Editing a minibinder against a CopG domain protein

The target, a ribbon-helix-helix protein CopG domain-containing protein from Chloroflexota: MSLTIDVAPELMNPLQQLATERGESVSTIVEQLIADYLREQRHRLLLDEMERFRSRHAELRTQYEGEFIAMRAGHVLDHDYDGSRLYTRMRERFGDVPVLIVEVTDQPEQQFTRLSRQAVQ

The starting minibinder, 85 residues long: SGKDYEVRMMGNVFLVKDEDGIEYVVDIVDPNRVEATALNAKEPPTYAEVAELAEAIAEILEENGQSPMLVRRLRINAAIFAAKQ

Folding the sequences together gives this model.
Amino acid sequence: MSLTIDVAPELMNPLQQLATERGESVSTIVEQLIADYLREQRHRLLLDEMERFRSRHAELRTQYEGEFIAMRAGHVLDHDYDGSRLYTRMRERFGDVPVLIVEVTDQPEQQFTRLSRQAVQ
Amino acid sequence: SGKDYEVRMMGNVFLVKDEDGIEYVVDIVDPNRVEATALNAKEPPTYAEVAELAEAIAEILEENGQSPMLVRRLRINAAIFAAKQ
């Protein structure tokens, strides 16, 4: 099943030329652009939600410490002591909609630094 | 890999900064799907770069006694991306 859309000639002509130069179809180029855009949007939404969780951590800890919560758009959608169970419910209810799933502990996030130990050759 | 990394973890999402200052968002979408975005670069990471990121995160989590399940998922995905080279 595919979607057909109309593309203005001022966009289609350069797309066709690029496709020819790369040895690809216009469809391949457009599908990759859409996939990249959707991934970037997913990550932007997750970054926003991470910041909201960080700013509200003290409040959320009083209510949910020891649980996992599912957050989106500043709202706690659901919670569970079992993160996998929560993840499954979120996938069943919302599909591919980006949802931050995080355990509420005494720290809002964990940070690690790794310094390379690789030998010089 | 031999690169230095700074990793911040919140749930299934990792913010990673490499020694060149490139910042990545890496998330575990499901057991066989890891996605990575380079926030301050024009191109997405290559398959080899995603494999390196996943392996580095797994090693760091394991060294710090973090979730064995996340470590396993990251290593499965590192192997998947490495095989697609």
């Amino acid at each position: 099943m595919s979607l057909t859309i109309d593309v203005a000639p001022e966009l289609m002509n350069p797309l066709q030329q690029l496709a020819t130069e790369r040895g690809e179809s216009v469809s391949t180029i457009v599908e990759q652009l859409i996939a990249d855009y959707l991934r970037e949007q997913r990550h932007r939404l997750l970054l926003d939600e991470m910041e909201r969780f960080r700013s509200r951590h003290a409040e959320l800890r009083t209510q949910y410490e020891g649980e996992f919560i599912a957050m989106r758009a500043g709202h706690v959608l659901d919670h569970d002591y079992d993160g996998s169970r929560l993840y499954t419910r979120m996938r069943e209810r919302f599909g591919d909609v980006p949802v931050l799933i995080v355990e509420v502990t005494d720290q809002p996030e964990q940070q690690f630094t790794r310094l390379s130990r690789q030998a010089v050759q | 890999s031999g690169k230095d990394y700074e990793v911040r973890m919140m749930g299934n999402v990792f913010l990673v900064k490499d020694e060149d200052g490139i910042e990545y968002v890496v998330d575990i979408v499901d057991p066989n799907r890891v996605e990575a975005t380079a926030l301050n670069a024009k191109e997405p990471p290559t398959y080899a770069e995603v494999a390196e990121l996943a392996e580095a995160i797994a090693e760091i989590l394991e060294e710090n006694g973090q979730s064995p399940m996340l470590v396993r998922r990251l290593r499965i995905n590192a192997a998947i991306f490495a095989a697609k080279q």

The binder's first strand pairs with the target backbone from Gln110 to Arg114, while its sheet covers a target helix bearing Arg42, His43, Leu46, Leu47 and Met50. Nothing here is measured: structures and outcomes alike are computed predictions. Each step edits the current lead, the best binder so far, and only improvements carry forward.

1. Q: Binder Met9 lies against target Gln110 and Phe112. What's the verdict on methionine 9 to leucine?

A: Unfavourable, with weaker predicted binding. Leucine keeps both contacts, but binder Met10 loses target Arg54 and Glu109. The branched side chain may shift the strand.

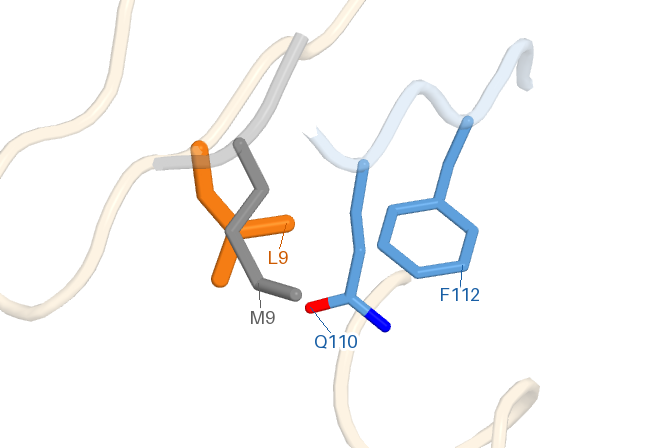
Methionine 9 (gray) to leucine (orange), with target Gln110 and Phe112 (blue). The close-ups each come from a single predicted structure, whose polar contacts are dashed; the text counts only contacts that most of the models share.

2. Q: Does methionine 9 to serine, beside the same target residues, disrupt association?

A: No, modelled association is about the same. Serine gives up the packing but keeps the backbone hydrogen bond to target Gln110, suggesting that strand pairing matters more here than bulk.

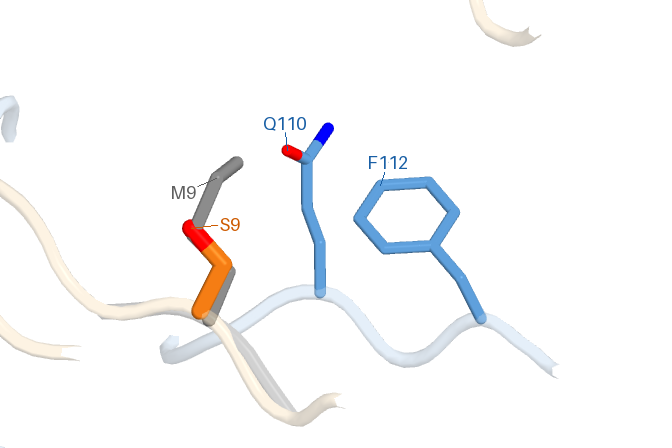
Methionine 9 to serine, with target Gln110 and Phe112.

3. Q: Binder Val7 pairs with target Phe112, and binder Gly11 grazes target Ile101 and Val102. Assess whether valine 7 to isoleucine plus glycine 11 to methionine damages binding.

A: It does; predicted binding suffers. Binder Ile7 stays paired and Met11 reaches target Phe68, Gly83 and Ile101, but binder Met10 loses target Arg54 and Glu109. That trade may be costly, though neither edit is isolated.

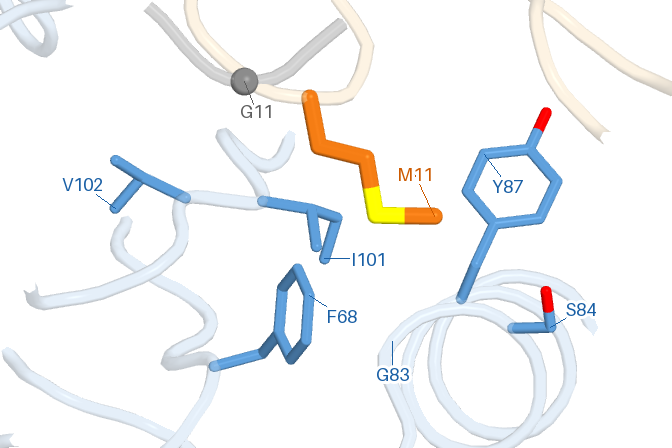
Glycine 11 to methionine, with target Phe68, Gly83 and Ile101.

4. Q: Binder Val25 rests on target His43 and Leu47, and binder Pro44 skims target Arg39. What's the verdict on valine 25 to histidine with proline 44 to glutamine?

A: Very unfavourable, with much weaker predicted binding. The new histidine hydrogen-bonds to target His43 but leaves Leu47, and the glutamine adds little. Lost nonpolar packing or a looser loop could be responsible.

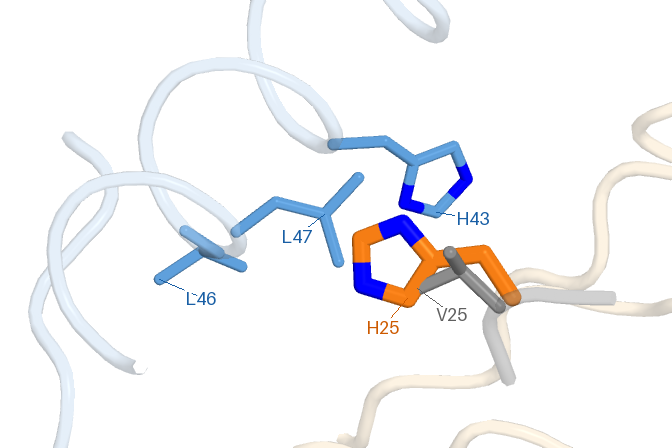
Valine 25 to histidine, with target His43, Leu46 and Leu47.

5. Q: Binder Asp27, on the third strand, forms a salt bridge with target Arg42, hydrogen-bonds to His43 and touches Leu46. Does aspartate 27 to glutamate disrupt association?

A: No, modelled association is promoted, and this becomes the current lead. Glutamate keeps those interactions and also lies along target Arg42 and His43, while binder Glu35 gains a salt bridge to target Arg39. The extra methylene probably improves packing without sacrificing charge.

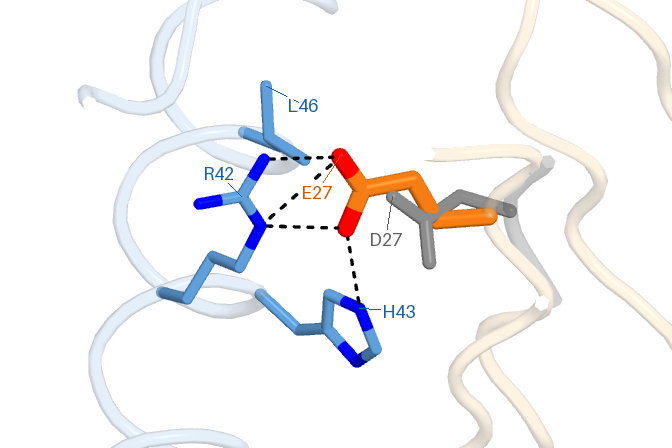
Aspartate 27 to glutamate, with target Arg42, His43 and Leu46.

6. Q: Binder Glu6 only brushes target Phe112 and Thr113. Assess whether glutamate 6 to lysine damages binding.

A: It doesn't; predicted binding is roughly stable. Lysine is similarly peripheral, which probably explains why reversing the charge matters little.

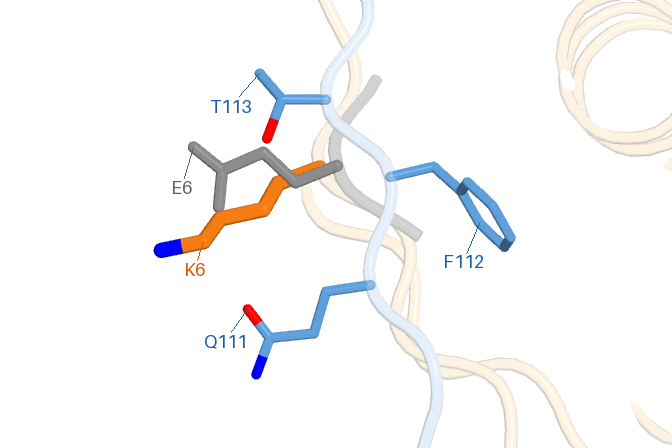
Glutamate 6 to lysine, with target Gln111, Phe112 and Thr113.

7. Q: Binder Met9 contacts target Gln110, and binder Met10 nestles among target Met50, Phe53, Arg54 and Val102. What's the verdict on methionine 9 to histidine with methionine 10 to alanine?

A: Unfavourable: computed binding weakens. Histidine preserves the target Gln110 contacts, but alanine reaches only target Met50. Emptying this largely nonpolar pocket is a likely cost, though histidine may contribute.

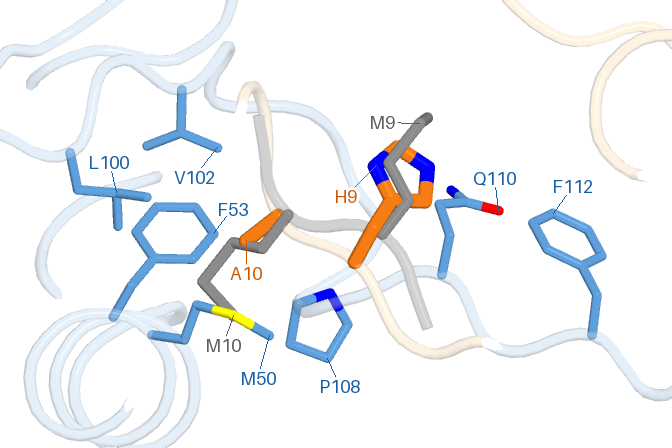
Methionine 9 to histidine and methionine 10 to alanine, with target Met50, Phe53, Val102 and Gln110.

8. Q: The backbone of binder Val29 hydrogen-bonds to target Tyr87. Does valine 29 to glutamate disrupt association?

A: Yes, modelled association is severely disrupted. Glutamate pairs with target Arg42, while binder Asp30 takes over the bond to target Tyr87 and loses its salt bridge to Arg91. Another acid near binder Glu27 and Asp30 may upset the charge network.

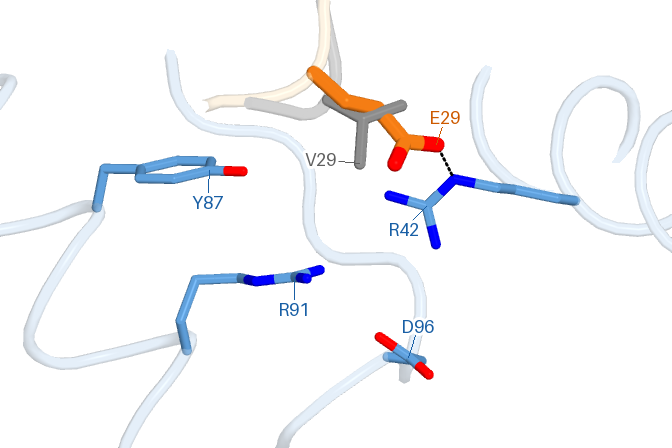
Valine 29 to glutamate, with target Arg42, Tyr87 and Arg91.

9. Q: Binder Glu59, in the first helix, forms a salt bridge with target Arg114. Assess whether glutamate 59 to proline damages binding.

A: It does; binding is expected to suffer. The bridge disappears, and proline, lacking an amide hydrogen, may also distort the helix.

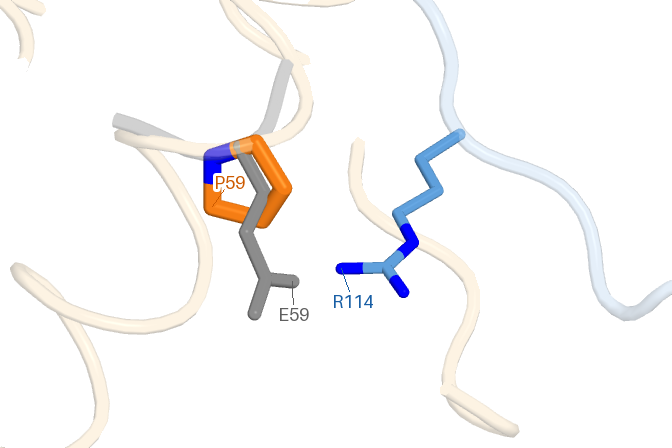
Glutamate 59 to proline, with target Arg114.

10. Q: Binder Lys3 grazes target Arg114, and binder Ala36 skims target Arg39 and His43. What's the verdict on lysine 3 to isoleucine with alanine 36 to serine?

A: Unfavourable, with weaker predicted binding. Isoleucine meets target Thr113 and the serine backbone bonds to target Arg39. Binder Asp30 and Glu35 lose their salt bridges, however, perhaps outweighing the gains.

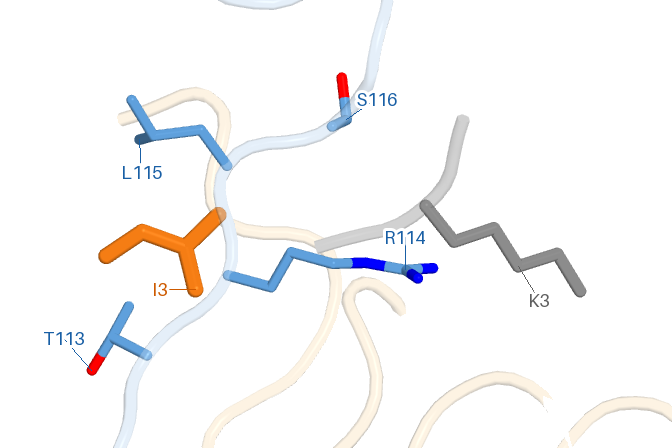
Lysine 3 to isoleucine, with the old binder overlaid on the new pose beside target Thr113 and Arg114.

11. Q: Binder Glu35 forms a salt bridge with target Arg39, while binder Arg73, in the second helix, has no lasting contact. Does glutamate 35 to valine with arginine 73 to tryptophan disrupt association?

A: No, predicted association is promoted, and both edits join the current lead. Valine sits against target Arg39 and His43, and tryptophan against target Tyr87. Added nonpolar packing plausibly helps, but the credit cannot be divided.

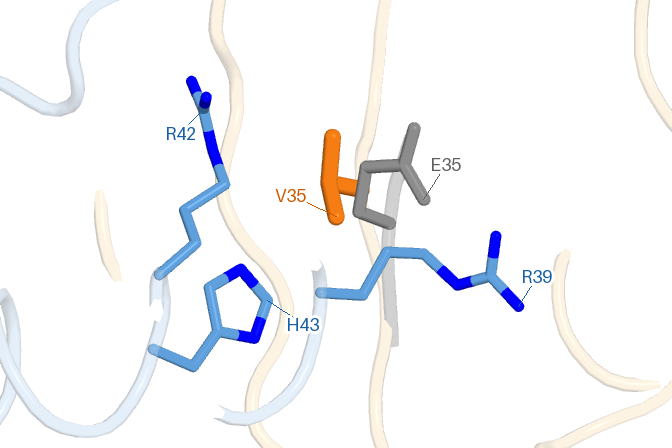
Glutamate 35 to valine, with target Arg39, Arg42 and His43.

12. Q: Binder Ser1 brushes target Arg117, and binder Val71 has no regular target partner. Assess whether serine 1 to aspartate with valine 71 to isoleucine damages binding.

A: It doesn't; computed binding is about level. Aspartate only grazes target Gln118 and isoleucine stays unengaged, so both seem peripheral.

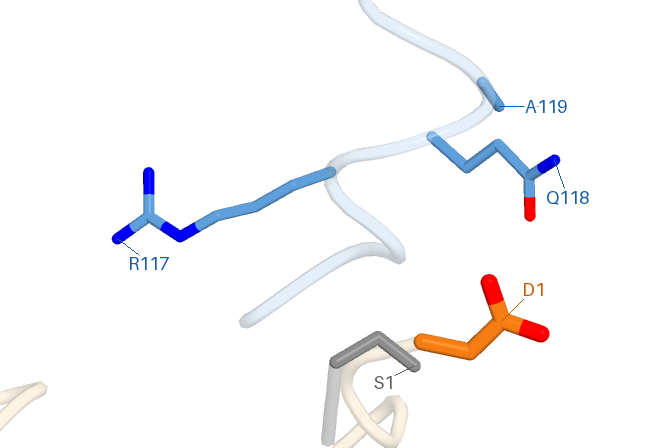
Serine 1 to aspartate, with target Arg117, Gln118 and Ala119.

13. Q: Binder Glu49, in the first helix, lies off the interface. What's the verdict on glutamate 49 to threonine?

A: Neutral. Predicted binding is essentially unchanged, presumably because threonine does not engage the target either.

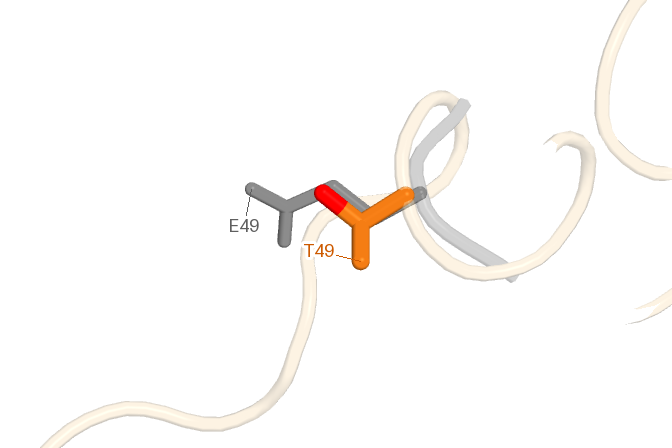
Glutamate 49 to threonine, with no target residue near enough to draw.

14. Q: In the binder's loops, Gly11 skims target Ile101 and Val102, and binder Leu39 touches target Leu47. Does glycine 11 to tryptophan with leucine 39 to arginine disrupt association?

A: Yes, modelled association is disrupted. Arginine retains target Leu47, and tryptophan covers a target patch including Phe68, Tyr87 and Ile101. As in step 3, binder Met10 loses target Arg54 and Glu109. Bulk at position 11 may displace its neighbour, though it is never tested alone.

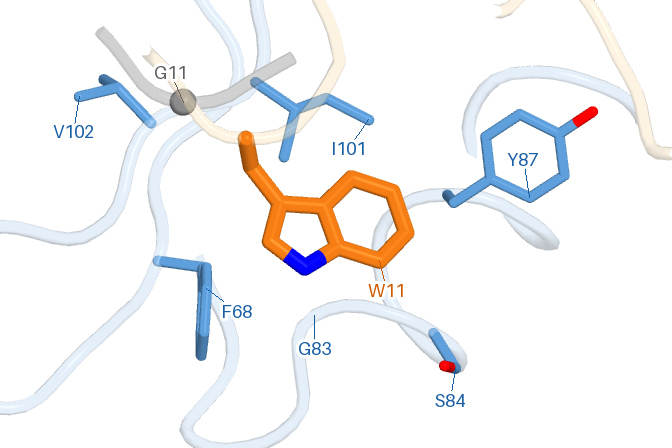
Glycine 11 to tryptophan, with target Phe68, Tyr87 and Ile101.

15. Q: Binder Ala36 hardly reaches target Arg39 and His43, and binder Glu43 makes no persistent contact. Assess whether alanine 36 to valine with glutamate 43 to arginine damages binding.

A: It doesn't; predicted binding is roughly stable. Arginine stays unengaged. The valine backbone bonds to target Arg39 while binder Thr37 loses contact with it, possibly an even exchange.

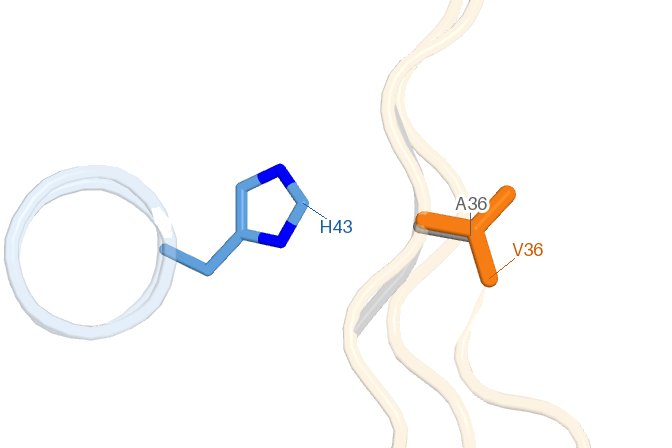
Alanine 36 to valine, with target His43.

16. Q: Binder Met9 and Leu61 both press against target Phe112. What's the verdict on methionine 9 to leucine with leucine 61 to serine?

A: Very unfavourable, with far weaker predicted binding. The new leucine still touches target Phe112, but serine does not. Uncovering that ring probably hurts, although the position 9 edit is also unfavourable alone in step 1.

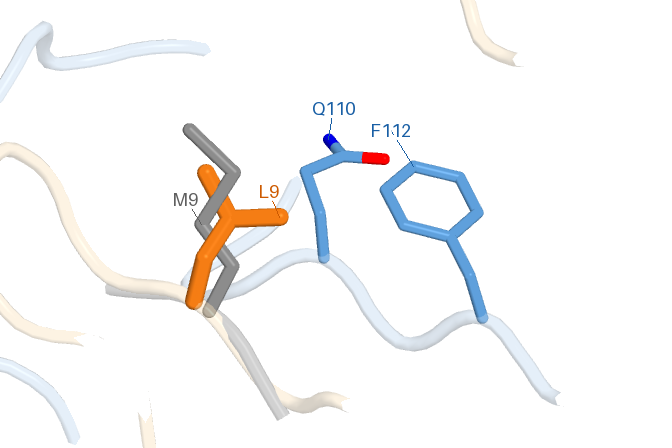
Methionine 9 to leucine, with target Gln110 and Phe112.

17. Q: Binder Pro44, in a loop, now rests against target Asp36. Does proline 44 to threonine disrupt association?

A: Yes, modelled association is disrupted, despite new hydrogen bonds to target Asp36 and Arg39. Binder Thr37 loses target Arg39, but the contacts offer no clear explanation; proline's rigidity may matter.

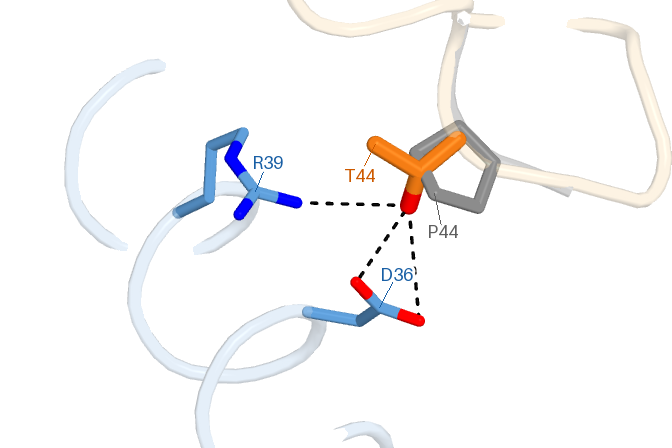
Proline 44 to threonine, with target Asp36 and Arg39.

The best design comes from step 11 and is predicted to bind far better than the start. It carries aspartate 27 to glutamate, glutamate 35 to valine and arginine 73 to tryptophan.

Its sequence: SGKDYEVRMMGNVFLVKDEDGIEYVVEIVDPNRVVATALNAKEPPTYAEVAELAEAIAEILEENGQSPMLVRWLRINAAIFAAKQ

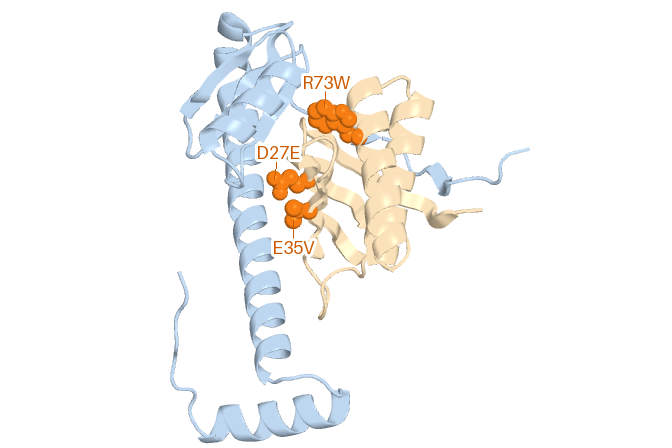
The final complex, with the target pale blue, the binder pale orange and the changed side chains as orange spheres.

The predictions favour a binder that pairs its backbone at positions 7 and 9 with the target strand and surrounds target Phe112 with side chains such as binder Ile60 and Leu61. They favour a long nonpolar residue at binder position 10, with Val13, Leu15 and Val25 covering the target helix. Glutamate at binder position 27, against target Arg42 and His43, is the only gain traced to a single edit. A small nonpolar residue at 35 and an aromatic one at 73 are favoured as a pair.

The predictions argue against leucine at binder position 9, glutamate at 29, proline at 59 and replacing Pro44. Less certainly, because the edits come in pairs, they discourage bulk at 11, histidine at 25 and small residues at 10 or 61. New contacts seem to help little when they cost the binder its existing packing or salt bridges around Met10 and Asp30.